Researcher: The target is small ribosomal subunit protein uS10.

Target sequence: MEAKIRIELVSTNYKSLERVCEEIKEVARKSGVNIIGPIPLPTKRLKITTRKSPCGEGGKTWDRWELRIHKRIIDIPSPDERFMRRIMSITIPEDVRIAVRLP

Starting binder: GEEELEAEIERLARLMRRLARENGFPLTITKEIDEDDDDDDGGVSYLYVVSFNQGGLKLSDDVIDTFLRYLFKMRRSVRLLKAARRARRRQ

Folding the sequences together gives this model.
């Protein structure tokens, strides 16, 4: 079995994402499991423009919101269930999503 | 065959969705086009993405073990399906 598992970590909170990535690295170190990454992927930026207060003075006052979606990938060349179980035991913040890409 | 493997993948997806629903954690399973597959012999290659969020929920060991069992079985079926499709295209 030589196929890797690719885990994609997605979050709008950069600090939460970094913390989870560091915890996964520590689990890998303690387990002796070889991993590749975390590798940053391009940040997706979603822009939302809303009008400020209905009584807005000046006529050009707009709220601009930017949602940044940060992504990291981790490749596990020799995946096993024990390692994945330890990852799932990590306390993962609500704002971090895990996606497992099955080859 | 390929049809049996596809059915097995969908069966496992249903089992994982049911497990997630029964235990209250968000789960999404999607089929995506694998644009990064360098072994693609001119056909469209697919991969499956299992996305989940624990949401601060403490899942029991049994739930975690069952989820991982389904996940690794699904991974095996996807790999076999891709191998069968490559072999067919080379014939």
């Amino acid at each position: 079995m030589e196929a890797k598992i690719r885990i994609e970590l997605v979050s709008t909170n950069y600090k939460s994402l970094e913390r989870v990535c560091e915890e996964i690295k520590e689990v890998a170190r303690k387990s002796g499991v070889n991993i590749i990454g975390p590798i940053p992927l391009p940040t997706k930026r979603l822009k939302i423009t809303t009008r400020k207060s209905p009584c807005g003075e000046g006529g050009k006052t707009w709220d601009r919101w930017e949602l940044r979606i940060h992504k990291r990938i981790i490749d596990i060349p020799s995946p096993d269930e024990r390692f994945m179980r330890r990852i799932m035991s990590i306390t993962i913040p609500e704002d971090v999503r895990i996606a497992v890409r099955l080859p | 065959g390929e049809e049996e493997l596809e059915a097995e993948i969908e069966r496992l997806a249903r089992l994982m969705r049911r497990l997630a629903r029964e235990n209250g954690f968000p789960l999404t399973i999607t089929k995506e086009i694998d644009e990064d597959d360098d072994d693609d012999d001119g056909g469209v290659s697919y991969l499956y993405v299992v996305s989940f969020n624990q949401g601060g929920l403490k899942l029991s060991d049994d739930v975690i073990d069952t989820f991982l069992r389904y996940l690794f079985k699904m991974r095996r079926s996807v790999r076999l399906l891709k191998a069968a499709r490559r072999a067919r295209r080379r014939q």

Modeller: All structures and binding outcomes here are computed, not measured.

Researcher: The first variant changes the binder's phenylalanine 52 to tryptophan and glutamine 54 to arginine. Phe52, on the second strand, rests against target Met88 and Ile98, while loop residue Gln54 hydrogen-bonds to Met88's backbone. What happens?

Modeller: The modelled interface holds level, so the starting design remains the current lead. Trp52 keeps the old contacts and adds target Val100, while Arg54 loses the hydrogen bond and only grazes target Ile92. A gain and a loss may cancel.

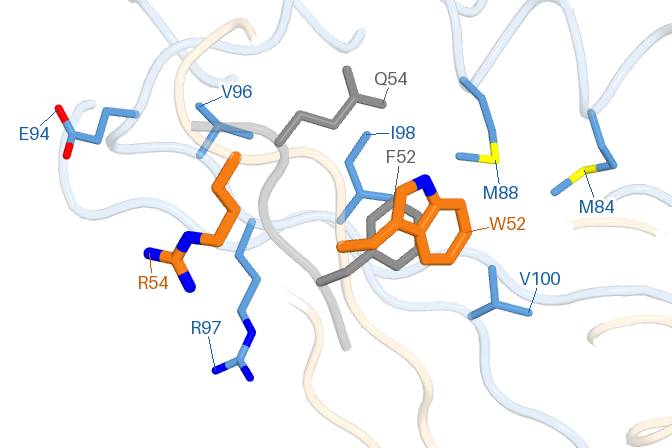
Phenylalanine 52 to tryptophan and glutamine 54 to arginine, with old side chains gray, new ones orange and target residues, including Met88 and Ile98, blue. Here and below, any dashes link polar atoms that lie close in one sampled model; some don't hold up in repeat predictions, and the text doesn't count them.

Researcher: What about isoleucine 64 to valine with methionine 74 to glycine? In the binder's second helix, Ile64 contacts target Arg85 and Met88, and Met74 contacts target Leu102.

Modeller: The predicted effect is strongly negative, and the binder cannot be placed reliably. Both substitutions remove nonpolar surface, and glycine may destabilize the helix, but their contributions can't be separated.

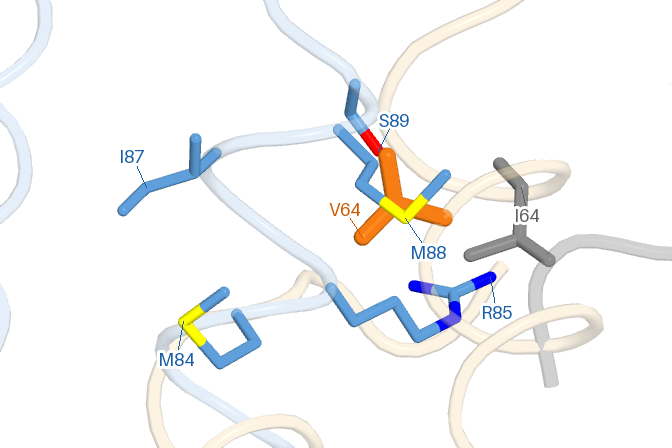
Isoleucine 64 to valine, overlaid on the earlier pose beside target Arg85 and Met88.

Researcher: And phenylalanine 52 to methionine alone, replacing the ring against target Met88 and Ile98?

Modeller: The modelled interface deteriorates. No dependable bound arrangement emerges, so the new contacts are unknown. This version of the binder may need a rigid ring to anchor its strand.

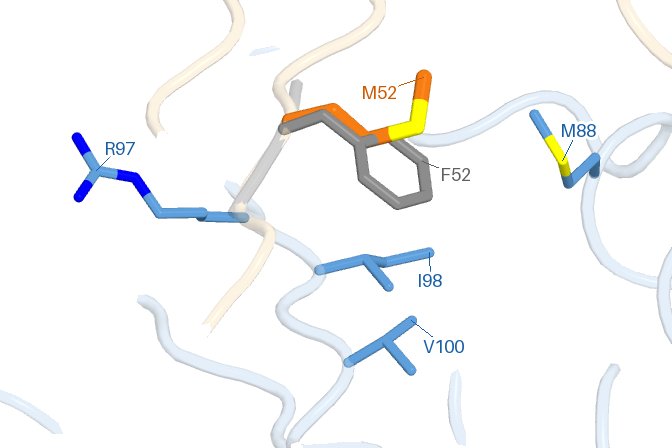
Phenylalanine 52 to methionine near target Met88, Ile98 and Val100.

Researcher: Binder Leu57 sits in a loop without lasting target contact. What does leucine 57 to arginine do?

Modeller: Its predicted effect is positive, making this the current lead. Arg57 only brushes target Thr91 and Ile92. However, binder Ser51 gains a hydrogen bond to target Arg97, and binder Gln54 meets Ile92 and switches its hydrogen bond from the backbone of target Met88 to that of Ile90. The benefit may come from the loop settling differently.

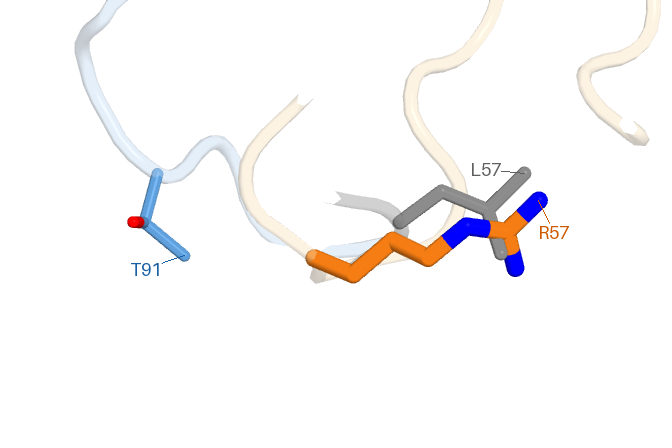
Leucine 57 to arginine beside target Thr91.

Researcher: Next come lysine 58 to glutamine and arginine 75 to tyrosine. Loop residue Lys58 skims target Ser89 and Thr91. Arg75, in the second helix, hydrogen-bonds to target Ala3's backbone and lies against target Ile5 and Leu102.

Modeller: The predicted effect is neutral, and neither is kept. Gln58 hydrogen-bonds to Ser89's backbone, and Tyr75 reproduces arginine's contacts, suggesting that position 75 doesn't require a positive charge.

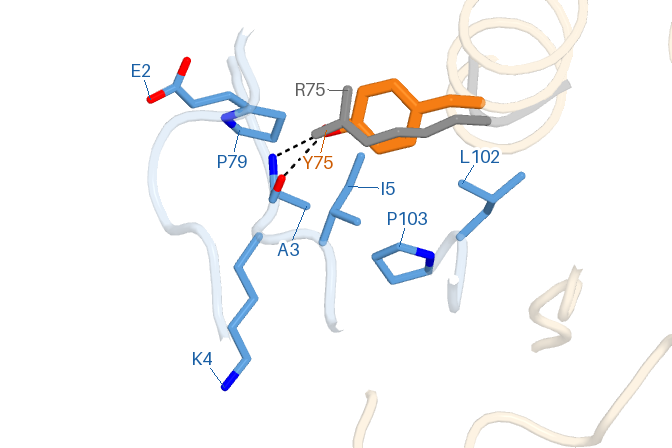
Arginine 75 to tyrosine among target Ala3, Ile5 and Leu102.

Researcher: How about phenylalanine 52 to glutamine with leucine 71 to phenylalanine? Phe52 covers target Met88 and Ile98, and Leu71 reaches target Leu102 from the second helix.

Modeller: The modelled interface deteriorates sharply, leaving no trustworthy placement. Glutamine's polar amide may suit the hydrophobic patch poorly, or Phe71 may crowd its neighbours.

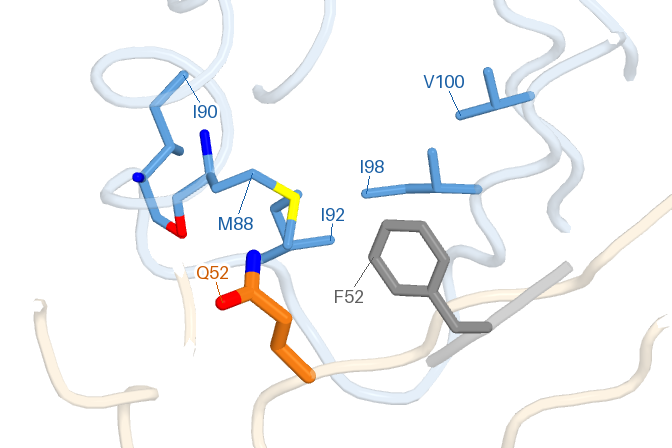
Phenylalanine 52 to glutamine, superimposed on the earlier pose near target Met88, Ile92 and Ile98.

Researcher: Take valine 50 to isoleucine with arginine 75 to asparagine. Strand residue Val50 pairs its backbone with target Val100, while Arg75 spans target Ala3, Ile5 and Leu102.

Modeller: Together they have a negative predicted effect. Ile50 keeps the pairing and adds contact with Leu102, but Asn75 loses Ala3 and Ile5. Asparagine is plausibly too short to span this patch, though it isn't tested alone.

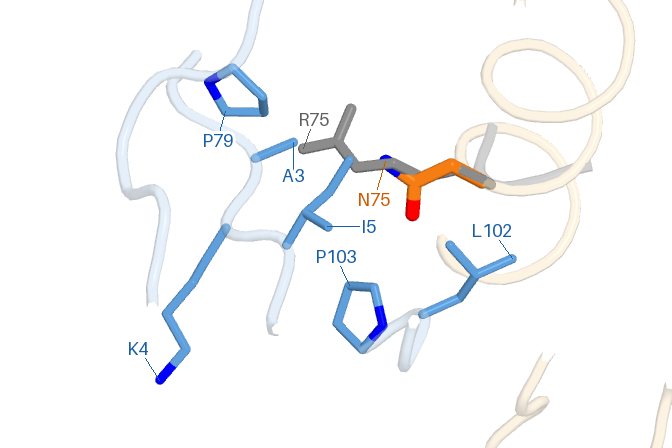
Arginine 75 to asparagine with target Ala3, Ile5 and Leu102.

Researcher: What follows from glutamine 54 to leucine and leucine 71 to valine? Gln54 currently touches target Ile92 and hydrogen-bonds to target Ile90's backbone; Leu71 meets target Leu102.

Modeller: The modelled interface improves, and both join Arg57 in the current lead. Leu54 gives up the hydrogen bond and lightly touches target Met88 and Ile92. Val71 retains Leu102, and binder Phe72 gains target Pro79. Leucine may suit the nonpolar surroundings, or the smaller valine may let the helix settle; neither can take sole credit.

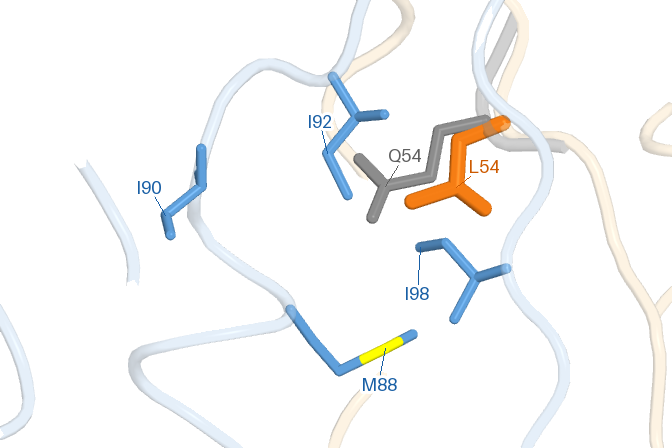
Glutamine 54 to leucine near target Met88, Ile90 and Ile92.

Researcher: In this lead, binder Arg75 contacts target Ile5 and hydrogen-bonds to target Ala3's backbone. What about arginine 75 to histidine?

Modeller: The predicted effect is positive, and His75 is carried forward. It nestles among target Ala3, Ile5, Leu102 and Pro103, and hydrogen-bonds to Pro103's backbone. A compact ring with polar nitrogens seems to fit this spot, where the two ends of the target chain meet.

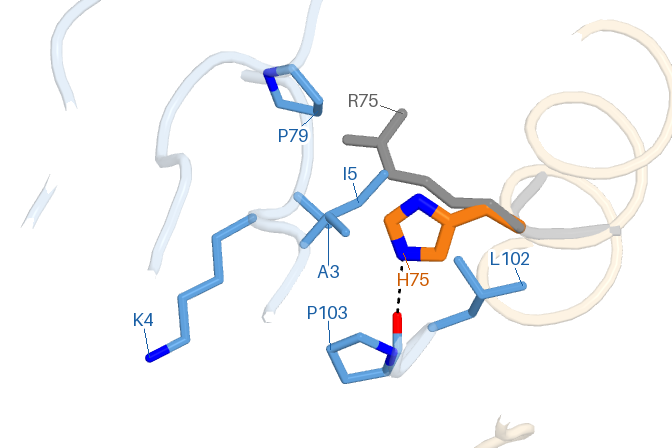
Arginine 75 to histidine among target Ala3, Ile5, Leu102 and Pro103.

Researcher: Binder Phe52 now touches target Met88, Ile98 and Val100. How does phenylalanine 52 to methionine fare in this background?

Modeller: This time the predicted effect is neutral, and the current lead stands. Met52 keeps its packing and backbone bond with Ile98 but loses the other two, and binder Lys58 lets go of target Ser89 and Thr91. Perhaps the accumulated substitutions make the interface less dependent on the ring.

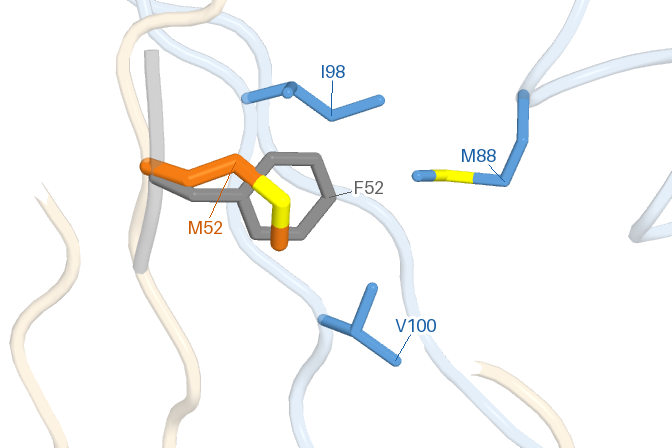
Phenylalanine 52 to methionine facing target Met88, Ile98 and Val100.

Researcher: What of aspartate 34 to glutamine, in a binder loop that just reaches target Pro103?

Modeller: The modelled interface deteriorates. Gln34 has the same faint contact, while binder Lys58 loses target Thr91. That loss is tolerated in the previous variant, so the contacts don't explain this result.

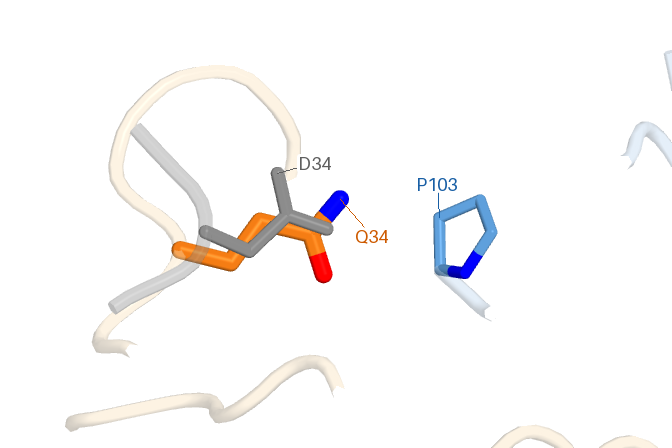
Aspartate 34 to glutamine beside target Pro103.

Researcher: Consider leucine 47 to tyrosine with glycine 55 to glutamine. Leu47 lies against target Arg101 and Pro103 from the second strand, and loop residue Gly55 grazes target Ile92 and Glu94.

Modeller: That pair has a strongly negative predicted effect. Tyr47 hydrogen-bonds to Arg101 but leaves Pro103, and Arg101 loses its salt bridge with binder Glu32 and its packing with binder Val49. Gln55 only brushes Glu94. Tyrosine may displace Arg101 from its partners, or the loop may need glycine's flexibility.

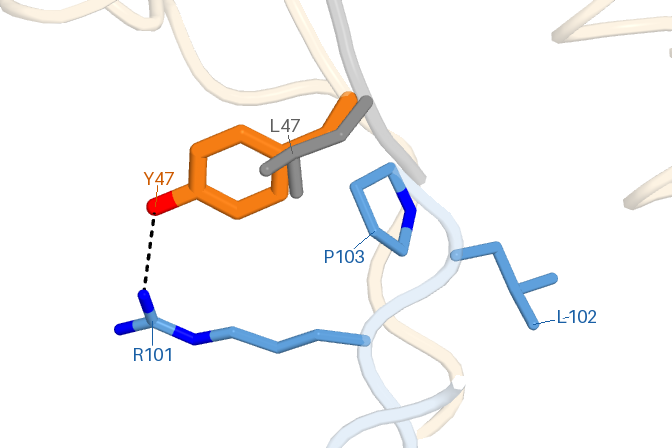
Leucine 47 to tyrosine alongside target Arg101, Leu102 and Pro103.

Researcher: And phenylalanine 52 to tyrosine with lysine 82 to arginine? Phe52 sits on target Met88, Ile98 and Val100; Lys82, in the second helix, hardly reaches target Pro103.

Modeller: Here the modelled interface deteriorates. Arg82 makes fuller contact with Pro103, but Tyr52 loses Val100, and binder Lys58 detaches from target Ser89 and Thr91. Methionine at 52 tolerates those losses, so the cost may lie in burying tyrosine's hydroxyl, or in Arg82.

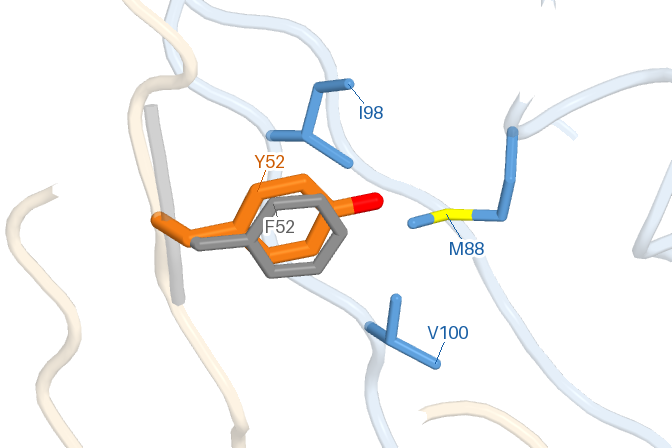
Phenylalanine 52 to tyrosine near target Met88, Ile98 and Val100.

Researcher: Suppose glutamate 35 to proline accompanies phenylalanine 52 to methionine. Loop residue Glu35 has no stable target partner, and Phe52 occupies the same hydrophobic patch.

Modeller: The modelled interface comes out about even, and neither is adopted. Pro35 makes no lasting contact, and Met52 again holds only target Ile98. This resembles methionine alone in this lead, so the proline appears to matter little.

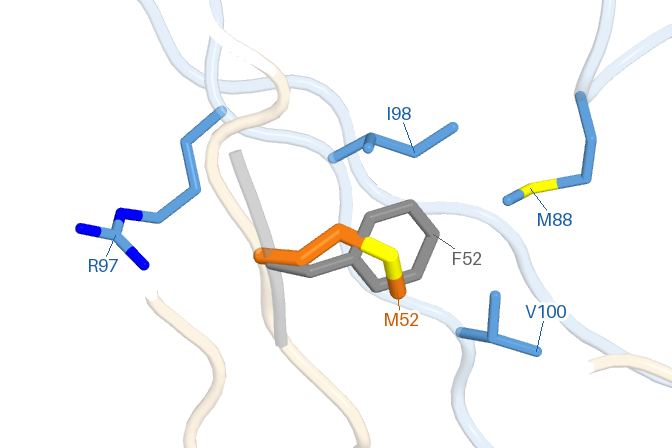
Phenylalanine 52 to methionine with target Met88, Arg97, Ile98 and Val100.

Researcher: From the second helix, binder Phe72 contacts target Ile5, Pro79, Asp80, Glu81 and Met84. What does phenylalanine 72 to tyrosine do?

Modeller: Its predicted effect is negative. Tyr72 retains only Glu81 and Met84. The site probably lacks room or a partner for the hydroxyl, shifting the ring away.

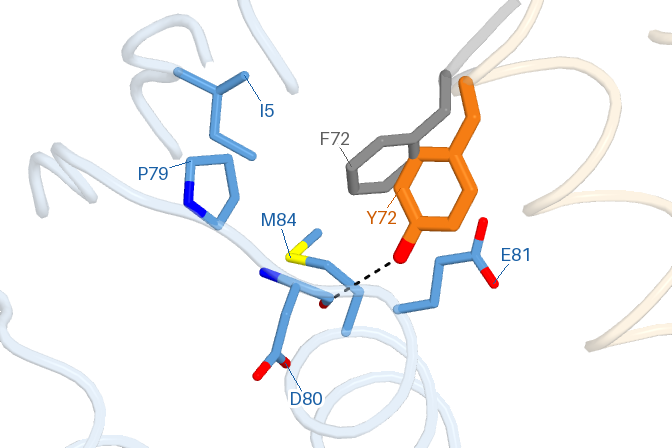
Phenylalanine 72 to tyrosine among target Ile5, Pro79, Asp80, Glu81 and Met84.

Researcher: Farther along that helix, Arg79 leans on target Ala3. What about arginine 79 to methionine?

Modeller: The modelled interface deteriorates greatly, even though Met79 keeps Ala3 and adds target Pro103. Elsewhere, binder Asp36 gains a salt bridge with target Arg6, but binder Asn53 trades target Glu94 for Pro93, and binder Gly56 loses its backbone bond with target Ile92. These distant changes suggest a shifted binder; the local contacts offer no explanation.

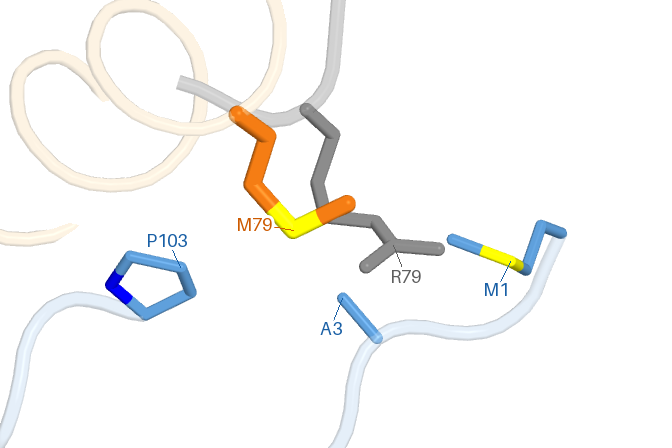
Arginine 79 to methionine near target Met1, Ala3 and Pro103.

Researcher: And arginine 69 to tyrosine, where the same helix skims target Glu81?

Modeller: The predicted effect is neutral, so Arg69 stays. Tyr69 finds no consistent target partner, suggesting a peripheral position.

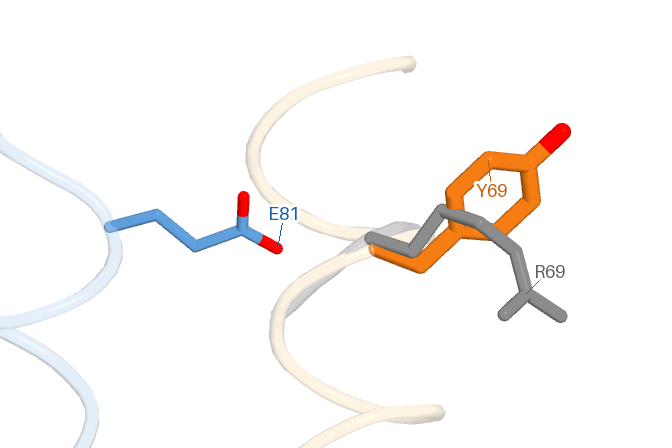
Arginine 69 to tyrosine beside target Glu81.

Researcher: What happens with valine 50 to alanine, where the binder's strand hydrogen-bonds to target Val100?

Modeller: The modelled interface is essentially unchanged, and Val50 stays. Ala50 preserves the bond, which joins two backbones and so probably depends little on the side chain.

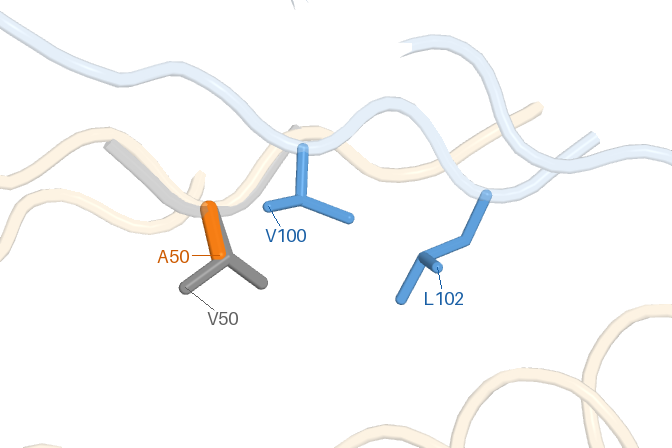
Valine 50 to alanine next to target Val100 and Leu102.

Researcher: Which design is best overall?

Modeller: The one combining leucine 57 to arginine, glutamine 54 to leucine, leucine 71 to valine and arginine 75 to histidine. Its modelled interface improves greatly on the start and is predicted with confidence.

Final binder: GEEELEAEIERLARLMRRLARENGFPLTITKEIDEDDDDDDGGVSYLYVVSFNLGGRKLSDDVIDTFLRYVFKMHRSVRLLKAARRARRRQ

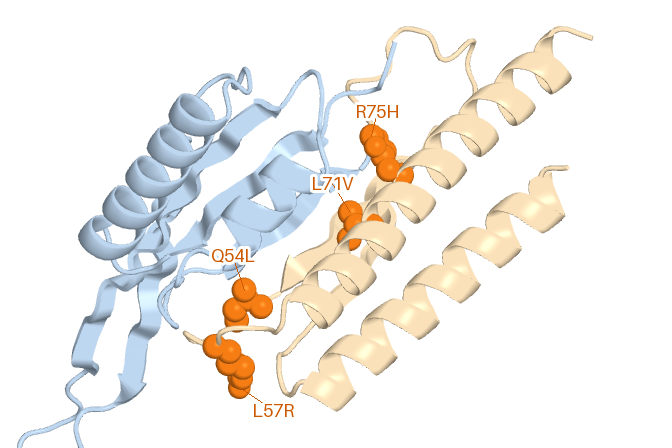
The whole final complex, with the target pale blue, the binder pale orange and side chains that differ from the start as orange spheres.

Researcher: So what does this target want from a binder?

Modeller: The predictions favor a strand whose backbone at binder positions 48, 50 and 52 pairs with target Leu102, Val100 and Ile98. Position 52 suits a large nonpolar side chain, with phenylalanine the dependable choice and methionine tolerated only in the improved background. Alongside, binder Ile64, Phe67, Leu68, Val71, Phe72 and Met74 form a hydrophobic helix face over target Met84, Met88 and Leu102. Salt bridges link binder Glu32 to target Arg101 and binder Asp65 to target Arg85.

Single substitutions in the binder favor histidine over arginine at 75 and arginine over leucine at 57, and support keeping Asp34, Phe72 and Arg79. Leu54 and Val71 are supported only as a pair. The predictions discourage a hydroxyl on the ring at 72 and, less certainly because the substitutions come in pairs, polar groups at 52, a short side chain at 75, trimming 64 and 74, or enlarging 47 and 55.